Scientist: The target is the PKD domain of collagenase ColQ1 from Bacillus cereus: APTVNINGPYNGLVKEGIQFKSDGSKDEDGKIVSYLWDFGDGRTSTEVNPVHVYEREGSYKVALIVKDDKGKESKSETTVTV

The starting binder is an antibody Fv: VH: QVQLVQSGAEVKKPGASVKVSCKGSGYTFSIGDIHWVRQAPGQRLEWIGEIKVRIGFTKYNQKFKGRVTLTVDISASTAYMELSSLRSEDTAVYYCAREDPSGSSWAFDIWGQGTLVTVSS VL: DVVMTQSPLSLPVTPGEPASISCRSSQSLLHPGIPTPLNWYLQKPGQSPQLLIYGVSNRASGVPDRFSGSGSGTDFTLKISRVEAEDVGVYYCMQSLHEPVTFGQGTKVEIK

Here is the predicted structure of the unmutated complex.
């Protein structure tokens, strides 16, 4: 199974880009082939290191799912405060 | 009008399973995650788990782990809760609720009408 | 599990008078950088719960200003400045900081 690293927690400003990073995510016995971010505000991204803009102040739960070339998944969750 | 509409009441025998549906309407179903909560007669509300609708990420109250499965069909705007190995103490009203996606302290802003599940021999 | 303890459990009120409901958590709900996720619900007779107050003190849409919330850490309060007949029901506090999400026992408000 792959290792997921969500590199949280995060913080930033409303209506400004917040850089999310998956650095340190890896698969010892294969390759990570997909990333799926859920930003907790109804939006998602498949980018490896997305920039995301929140429209309202608050705290959001951010999740990352990674999949490897063998179909195995790993998941992690963190928070962002805007 | 934004709403969650649940399937009808069910009567089950001990050891059976039940699957309750929760259909969202009046909003884009994928924007808000779905929680499940139950209320046994005269008891407080008890959280069962949640599903992040967009990605299928689930969390379960440890009390129910191994007996509950949460799923979603986005194309039908419907979430499901399946509870197996039913016991008489599982008799309760089961609610689905939407977590407000707008950073409002993870409050449940819309609730379904509830589904009574009765477990009796 | 974080235990949420409400007081009183039963609260008969004369219309027009104030009401106050206490909610205490067994663990602090303070967390750096996270607005405290302490929320209040009203379950009117025969209905599902409805959101009243979120994040300790913010009224949900459509909630009259006679409802207010306050508190920090482990101690929280919901106040109704002048109870009306439509306010009867069971009030619950809920915390979402610690898993599992937990609710208080409920406070039944009724007209005496």
């Amino acid at each position: 199974a792959p290792t997921v690293n969500i590199n949280g927690p995060y913080n930033g400003l409303v209506k400004e880009g917040i850089q999310f990073k998956s650095d340190g995510s890896k698969d010892e016995d294969g390759k990570i082939v997909s990333y799926l971010w859920d930003f907790g505000d109804g939006r998602t991204s498949t980018e490896v290191n997305p920039v995301h803009v929140y429209e309202r102040e608050g705290s959001y739960k951010v999740a990352l799912i990674v999949k490897d070339d063998k179909g195995k998944e790993s998941k992690s969750e963190t928070t962002v405060t805007v | 009008q934004v709403q969650l509409v649940q399937s009808g009441a069910e009567v089950k025998k001990p050891g059976a399973s039940v699957k309750v549906s929760c259909k969202g309407s009046g909003y884009t179903f994928s924007i808000g995650d779905i929680h499940w909560v139950r209320q046994a007669p005269g008891q407080r509300l008890e959280w069962i788990g949640e599903i992040k609708v967009r990605i299928g990420f689930t969390k379960y109250n440890q009390k129910f782990k191994g007996r509950v499965t949460l799923t979603v069909d986005i194309s039908a705007s419907t979430a499901y809760m399946e509870l197996s190995s039913l016991r008489s103490e599982d008799t309760a009203v089961y609610y689905c609720a939407r977590e407000d996606p707008s950073g409002s302290s993870w409050a449940f802003d819309i609730w379904g009408q509830g589904t009574l599940v009765t477990v009796s021999s | 599990d974080v235990v949420m303890t409400q007081s009183p459990l039963s609260l008969p009120v004369t219309p027009g008078e104030p009401a106050s409901i206490s909610c205490r958590s067994s663990q602090s709900l303070l967390h750096p950088g996270i607005p405290t996720p302490l929320n209040w619900y009203l379950q009117k007779p025969g209905q599902s719960p409805q959101l009243l107050i979120y994040g300790v003190s913010n009224r949900a849409s459509g909630v009259p200003d006679r409802f207010s919330g306050s508190g920090s850490g482990t101690d929280f309060t919901l106040k109704i400045s002048r109870v009306e007949a439509e306010d009867v029901g069971v009030y619950y506090c809920m915390q979402s900081l610690h898993e599992p999400v937990t609710f208080g026992q409920g406070t039944k408000v009724e007209i005496k």

Heavy and light chain residues carry H: and L:, target residues have no prefix, and numbering is sequential along each chain. Where is the site?

Colleague: Mostly on strands, including L36, D38, S59, K61, A63, I65, E73, K75 and E77 to T79, with loop residues such as G42 and T44 alongside. The starting Fv has no reliable placement. All structures and binding effects here are a model's estimates, not measurements.

Scientist: Each step builds on the best design so far, the parent sequence. Does L:I34G, in CDR-L1, bind more tightly or more loosely?

Colleague: Neither; it is predicted to do equally poorly. Neither version docks convincingly, so there are no contacts to compare, and the isoleucine stays.

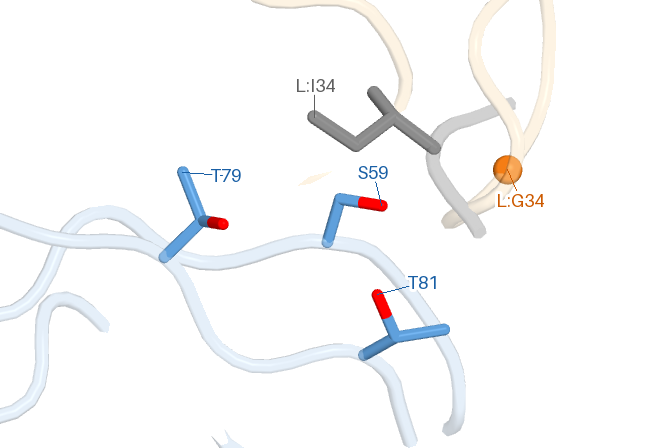
L:I34G with S59, T79 and T81, showing the old side chain in gray, the new residue in orange and the target in blue. In every panel, a dashed line is a polar contact in that particular model; the description keeps to bonds found in a majority of the models.

Scientist: Should H:S102G+L:V101Y, in CDR-H3 and CDR-L3, go into affinity maturation?

Colleague: Yes; predicted binding improves, and this becomes the parent sequence. A definite pose appears, with hydrogen bonds from the H:G102 backbone to R56 and from L:Y101 to K61. Glycine may free the loop, while tyrosine adds reach and a hydroxyl, but neither can be credited separately.

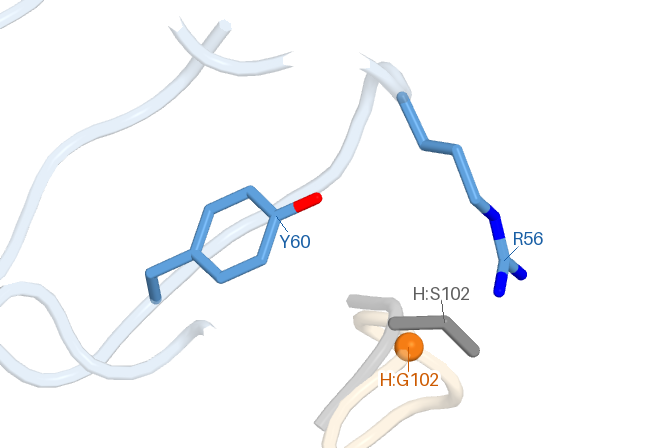
H:S102G with R56 and Y60.

Scientist: How does H:S104G, also in CDR-H3, affect the favourability of binding?

Colleague: It is about unchanged in the model, so serine stays. Serine has no lasting target contact, whereas glycine forms a backbone-to-backbone hydrogen bond with S59. However, H:W106 loses its own bond to S59, and other contacts come and go, so gains and losses may cancel.

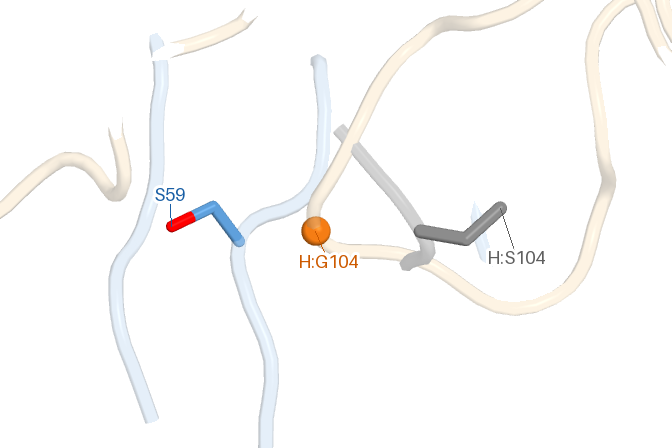
H:S104G with S59, the old binder overlaid on the new pose.

Scientist: True or false: H:R54A, in CDR-H2, boosts affinity.

Colleague: True, predicted affinity rises slightly, and the substitution is kept. Arginine lies against G42 and T44 and hydrogen-bonds to the G42 backbone; alanine only grazes D38 and T44. Meanwhile H:I31 settles against G42, and H:K52 trades a salt bridge with E77 for a bond to the K61 backbone. Removing a bulky side chain may let its neighbours fit better.

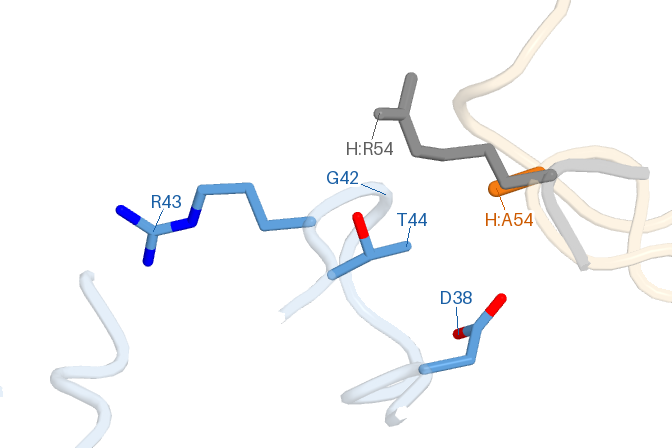
H:R54A with D38, G42, R43 and T44.

Scientist: Is H:I31L+H:S104G an improvement or a regression?

Colleague: Neither; it is computed to be on par, and is not adopted. In CDR-H1, leucine rests on G42 as isoleucine does. H:G104 again bonds to S59, and salt bridges link H:K52 to E77 and H:E99 to K61. The contacts don't explain why these additions bring no gain.

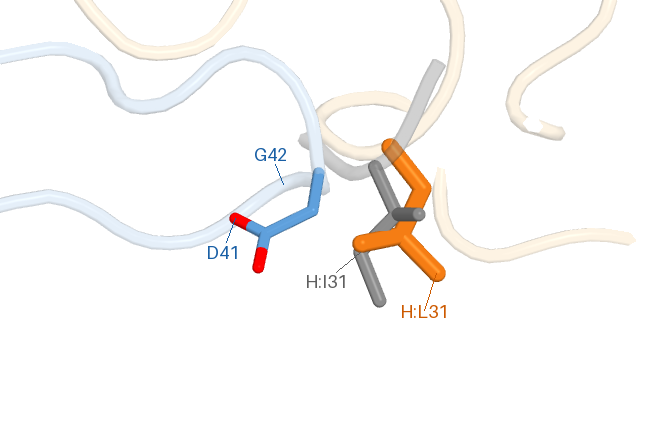
H:I31L with D41 and G42.

Scientist: Rank H:I55D, in CDR-H2, against the parent sequence.

Colleague: The parent sequence is predicted to bind far more strongly, and stands. H:I55 nestles among L36, D38, T44 and I65, while the variant has no dependable pose. Aspartate probably fails because it brings a charge to a partly hydrophobic patch, beside the already negative D38.

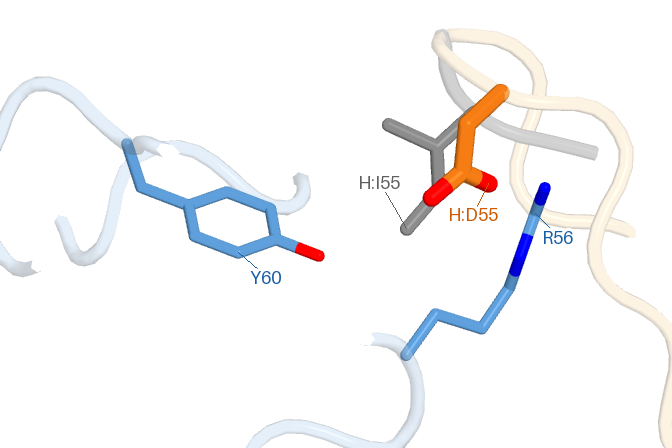
H:I55D with R56 and Y60, the old binder overlaid on the new pose.

Scientist: Does H:W106E, in CDR-H3, tighten or loosen binding?

Colleague: It loosens modelled binding greatly, so tryptophan stays. Its ring covers S59, K61 and T79 and hydrogen-bonds to the S59 backbone. With glutamate, the placement becomes uncertain. A charge complementary to K61 apparently cannot replace that broad surface.

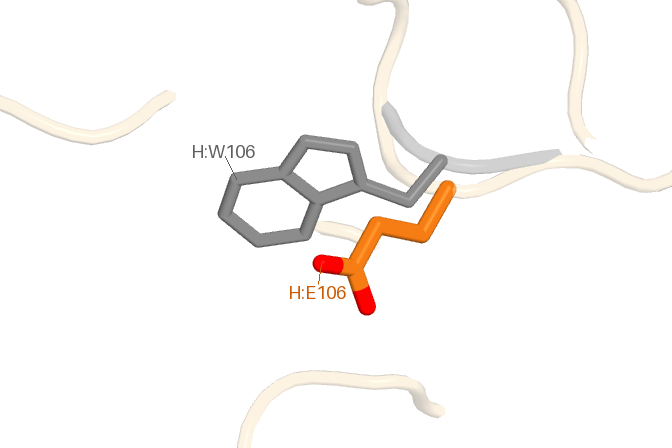
H:W106E, the old binder overlaid on the new pose.

Scientist: Should H:G102Y+L:Y101E be taken forward?

Colleague: No; it is expected to undermine binding badly. In the parent sequence, H:G102 brushes R56, E57 and Y60, and L:Y101 hydrogen-bonds to K61. The variant finds no convincing fit. Crowding in CDR-H3, loss of the light-chain tyrosine, or both could be responsible.

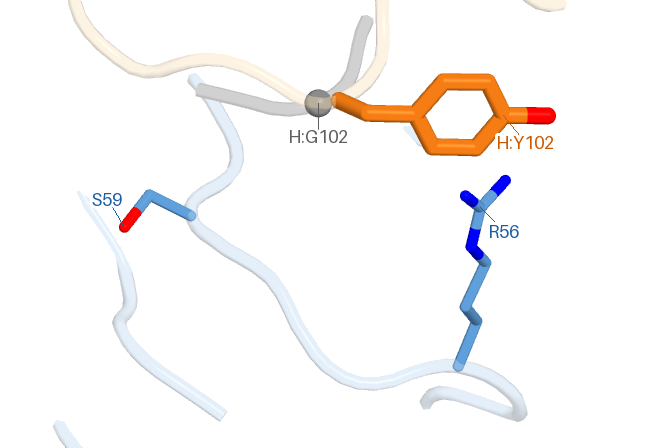
H:G102Y with R56 and S59, the old binder overlaid on the new pose.

Scientist: What does H:W106Y do to the favourability of binding?

Colleague: It falls sharply in the prediction, and tryptophan stays again. Its contacts with S59, K61 and T79 give way to an unreliable pose. Since glutamate and tyrosine both fail, the position seems to need the indole's size or hydrogen-bond geometry, beyond mere aromaticity.

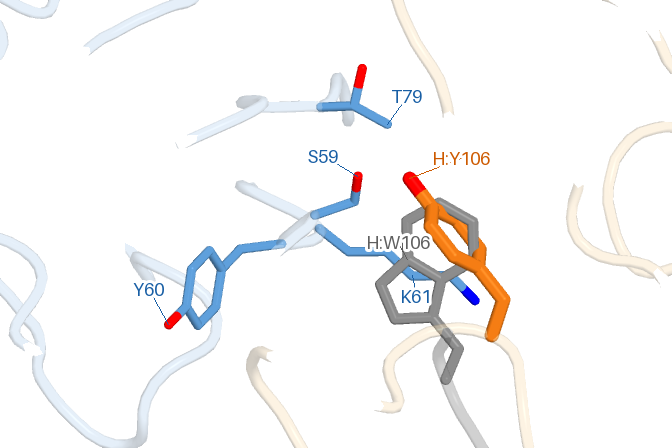
H:W106Y with S59, Y60, K61 and T79.

Scientist: True or false: H:K52W, in CDR-H2, raises affinity.

Colleague: False; predicted affinity drops steeply, and the substitution is discarded. Lysine fits against D38, K61 and A63 and bonds to the K61 backbone. The variant cannot be placed with confidence, perhaps because a rigid double ring is too large for that space.

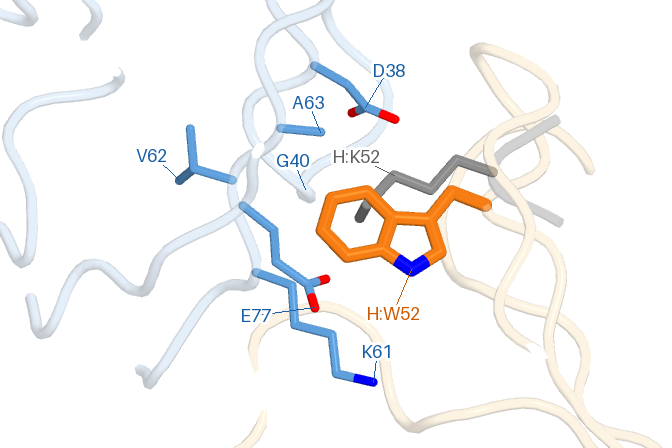
H:K52W with D38, K61, A63 and E77.

Scientist: Is H:F57D+H:T58E, in the same loop, an improvement or a regression?

Colleague: A large predicted regression, so the parent sequence holds. H:F57 spreads across A63, I65, K75, S76 and E77, and the H:T58 backbone bonds to K75. No trustworthy pose survives. Losing the ring and adding two acids near E77 could both hurt, but the effects can't be separated.

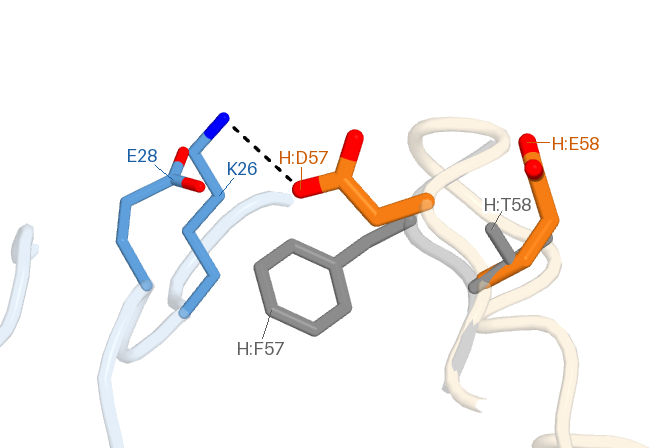
H:F57D+H:T58E with K26 and E28, the old binder overlaid on the new pose.

Scientist: Which binds more strongly, H:I55V or the parent sequence?

Colleague: Neither; they look equivalent in the model, and isoleucine remains. Valine keeps L36, D38 and I65 but no longer reaches T44, while H:K52 gains a salt bridge with D38. Set beside the aspartate result, this suggests hydrophobic character matters more here than exact length.

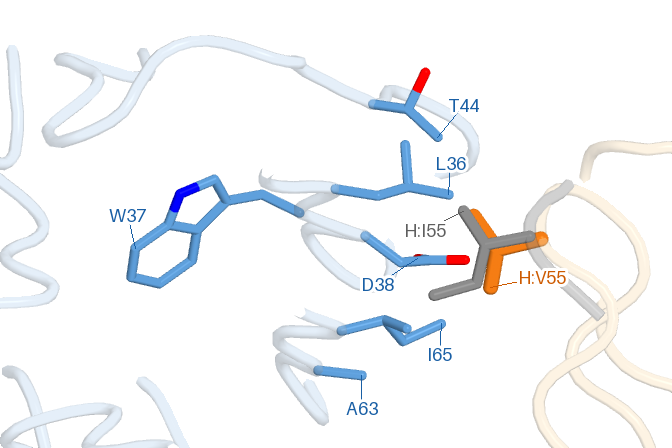
H:I55V with L36, D38, T44 and I65.

Scientist: Does H:G102H+L:I34S bind more tightly or more loosely?

Colleague: Far more loosely, by prediction, so neither substitution is kept. H:G102 only skims R56, E57 and Y60, and L:I34 only skims S59, T79 and T81, yet the variant loses any clear pose. Those light contacts don't explain it. Both variants with a ring at H:102 fare badly, hinting at limited room, but each carries a second substitution.

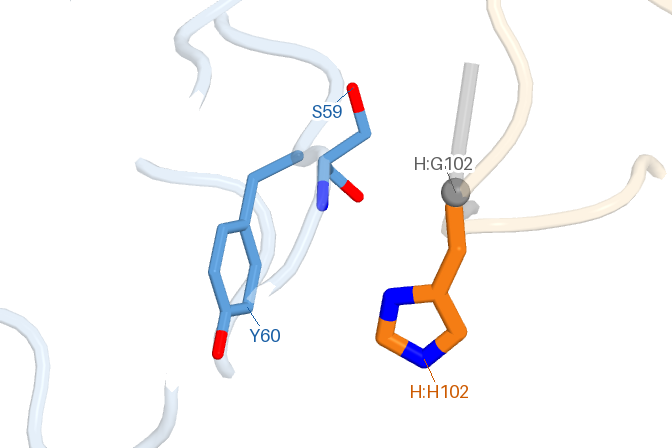
H:G102H with S59 and Y60, the old binder overlaid on the new pose.

Scientist: Should H:K52L+H:S104G go into affinity maturation?

Colleague: Yes; computed binding improves, making this the parent sequence. Leucine gives up lysine's bond to K61 and sits lightly against D38, A63, I65 and K75, while H:G104 adds its backbone bond to S59. The pose shifts: H:D33 forms a salt bridge with K61, H:E50 forms one with K75, and H:F57 leaves A63 and S76 and gains E73.

H:S104G was neutral earlier, which points toward leucine, though the two may work together. Being uncharged and smaller than tryptophan, leucine may let nearby binder acids reach the target's lysines.

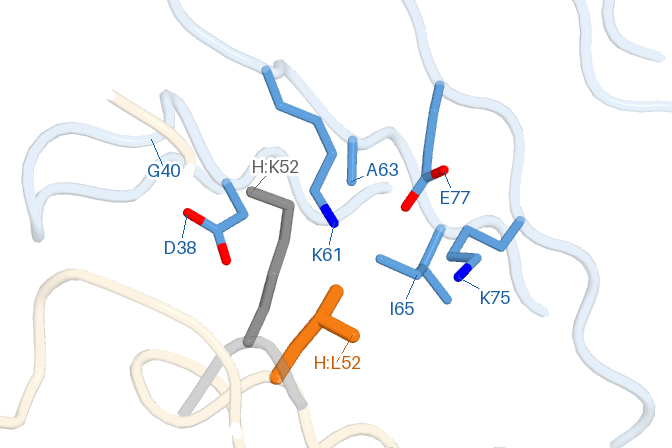
H:K52L with D38, K61, A63, I65 and K75.

Scientist: How does H:D33Y, in CDR-H1, affect the favourability of binding?

Colleague: It goes up in the prediction, and the substitution is kept. Aspartate pairs with K61 but sits close to the like-charged D38. Tyrosine instead lies against K61 and hydrogen-bonds to E77, and H:L52 closes onto D38. Relief of repulsion and added packing probably outweigh the losses, which include the H:W106 bond to E77 and the L:E99 salt bridge with K75.

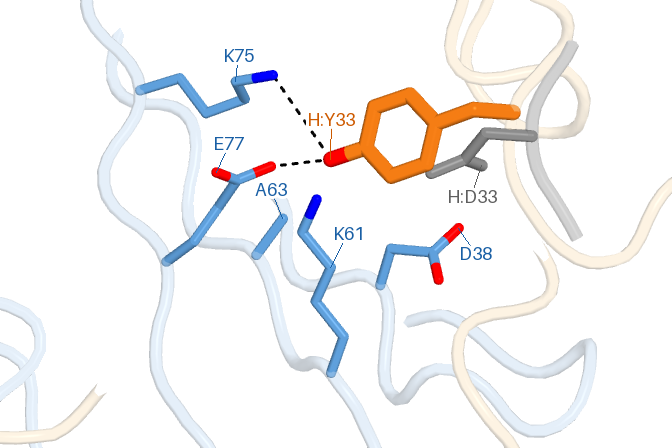
H:D33Y with D38, K61, A63, K75 and E77.

Scientist: Which design comes out best overall?

Colleague: H:D33Y+H:K52L+H:R54A+H:S102G+H:S104G+L:V101Y. It is predicted to bind far better than the start, although confidence in its interface is only moderate.

Its sequence is: VH: QVQLVQSGAEVKKPGASVKVSCKGSGYTFSIGYIHWVRQAPGQRLEWIGEILVAIGFTKYNQKFKGRVTLTVDISASTAYMELSSLRSEDTAVYYCAREDPGGGSWAFDIWGQGTLVTVSS VL: DVVMTQSPLSLPVTPGEPASISCRSSQSLLHPGIPTPLNWYLQKPGQSPQLLIYGVSNRASGVPDRFSGSGSGTDFTLKISRVEAEDVGVYYCMQSLHEPYTFGQGTKVEIK

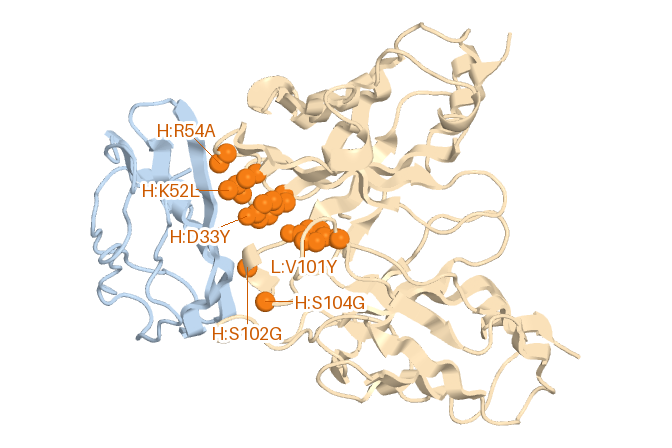
The final complex, with the target pale blue, the binder pale orange and side chains that differ from the start as orange spheres.

Scientist: What does this target want from a binder?

Colleague: The predictions favor hydrophobic and aromatic side chains across its strands, mostly from the heavy chain. That means isoleucine or valine at H:55 over L36 and I65, tryptophan at H:106 against K61, E77 and T78, and tyrosine at H:33 on K61 and E77. H:F57 on I65, E73 and K75, and H:L52 on D38, also look suitable, though that evidence comes from paired substitutions.

Around that core, they favor salt bridges from H:E50 to K75 and H:E99 to K61, plus backbone bonds from H:P101 to K61, H:G104 to S59 and L:G33 to T78 and T79. Alanine is slightly preferred to arginine at H:54, and H:G102 and L:Y101 are best kept together.

They argue against acids near D38, an acidic pair at H:57 and H:58, tryptophan at H:52, replacing H:W106 even with tyrosine and, more tentatively, bulk at H:102.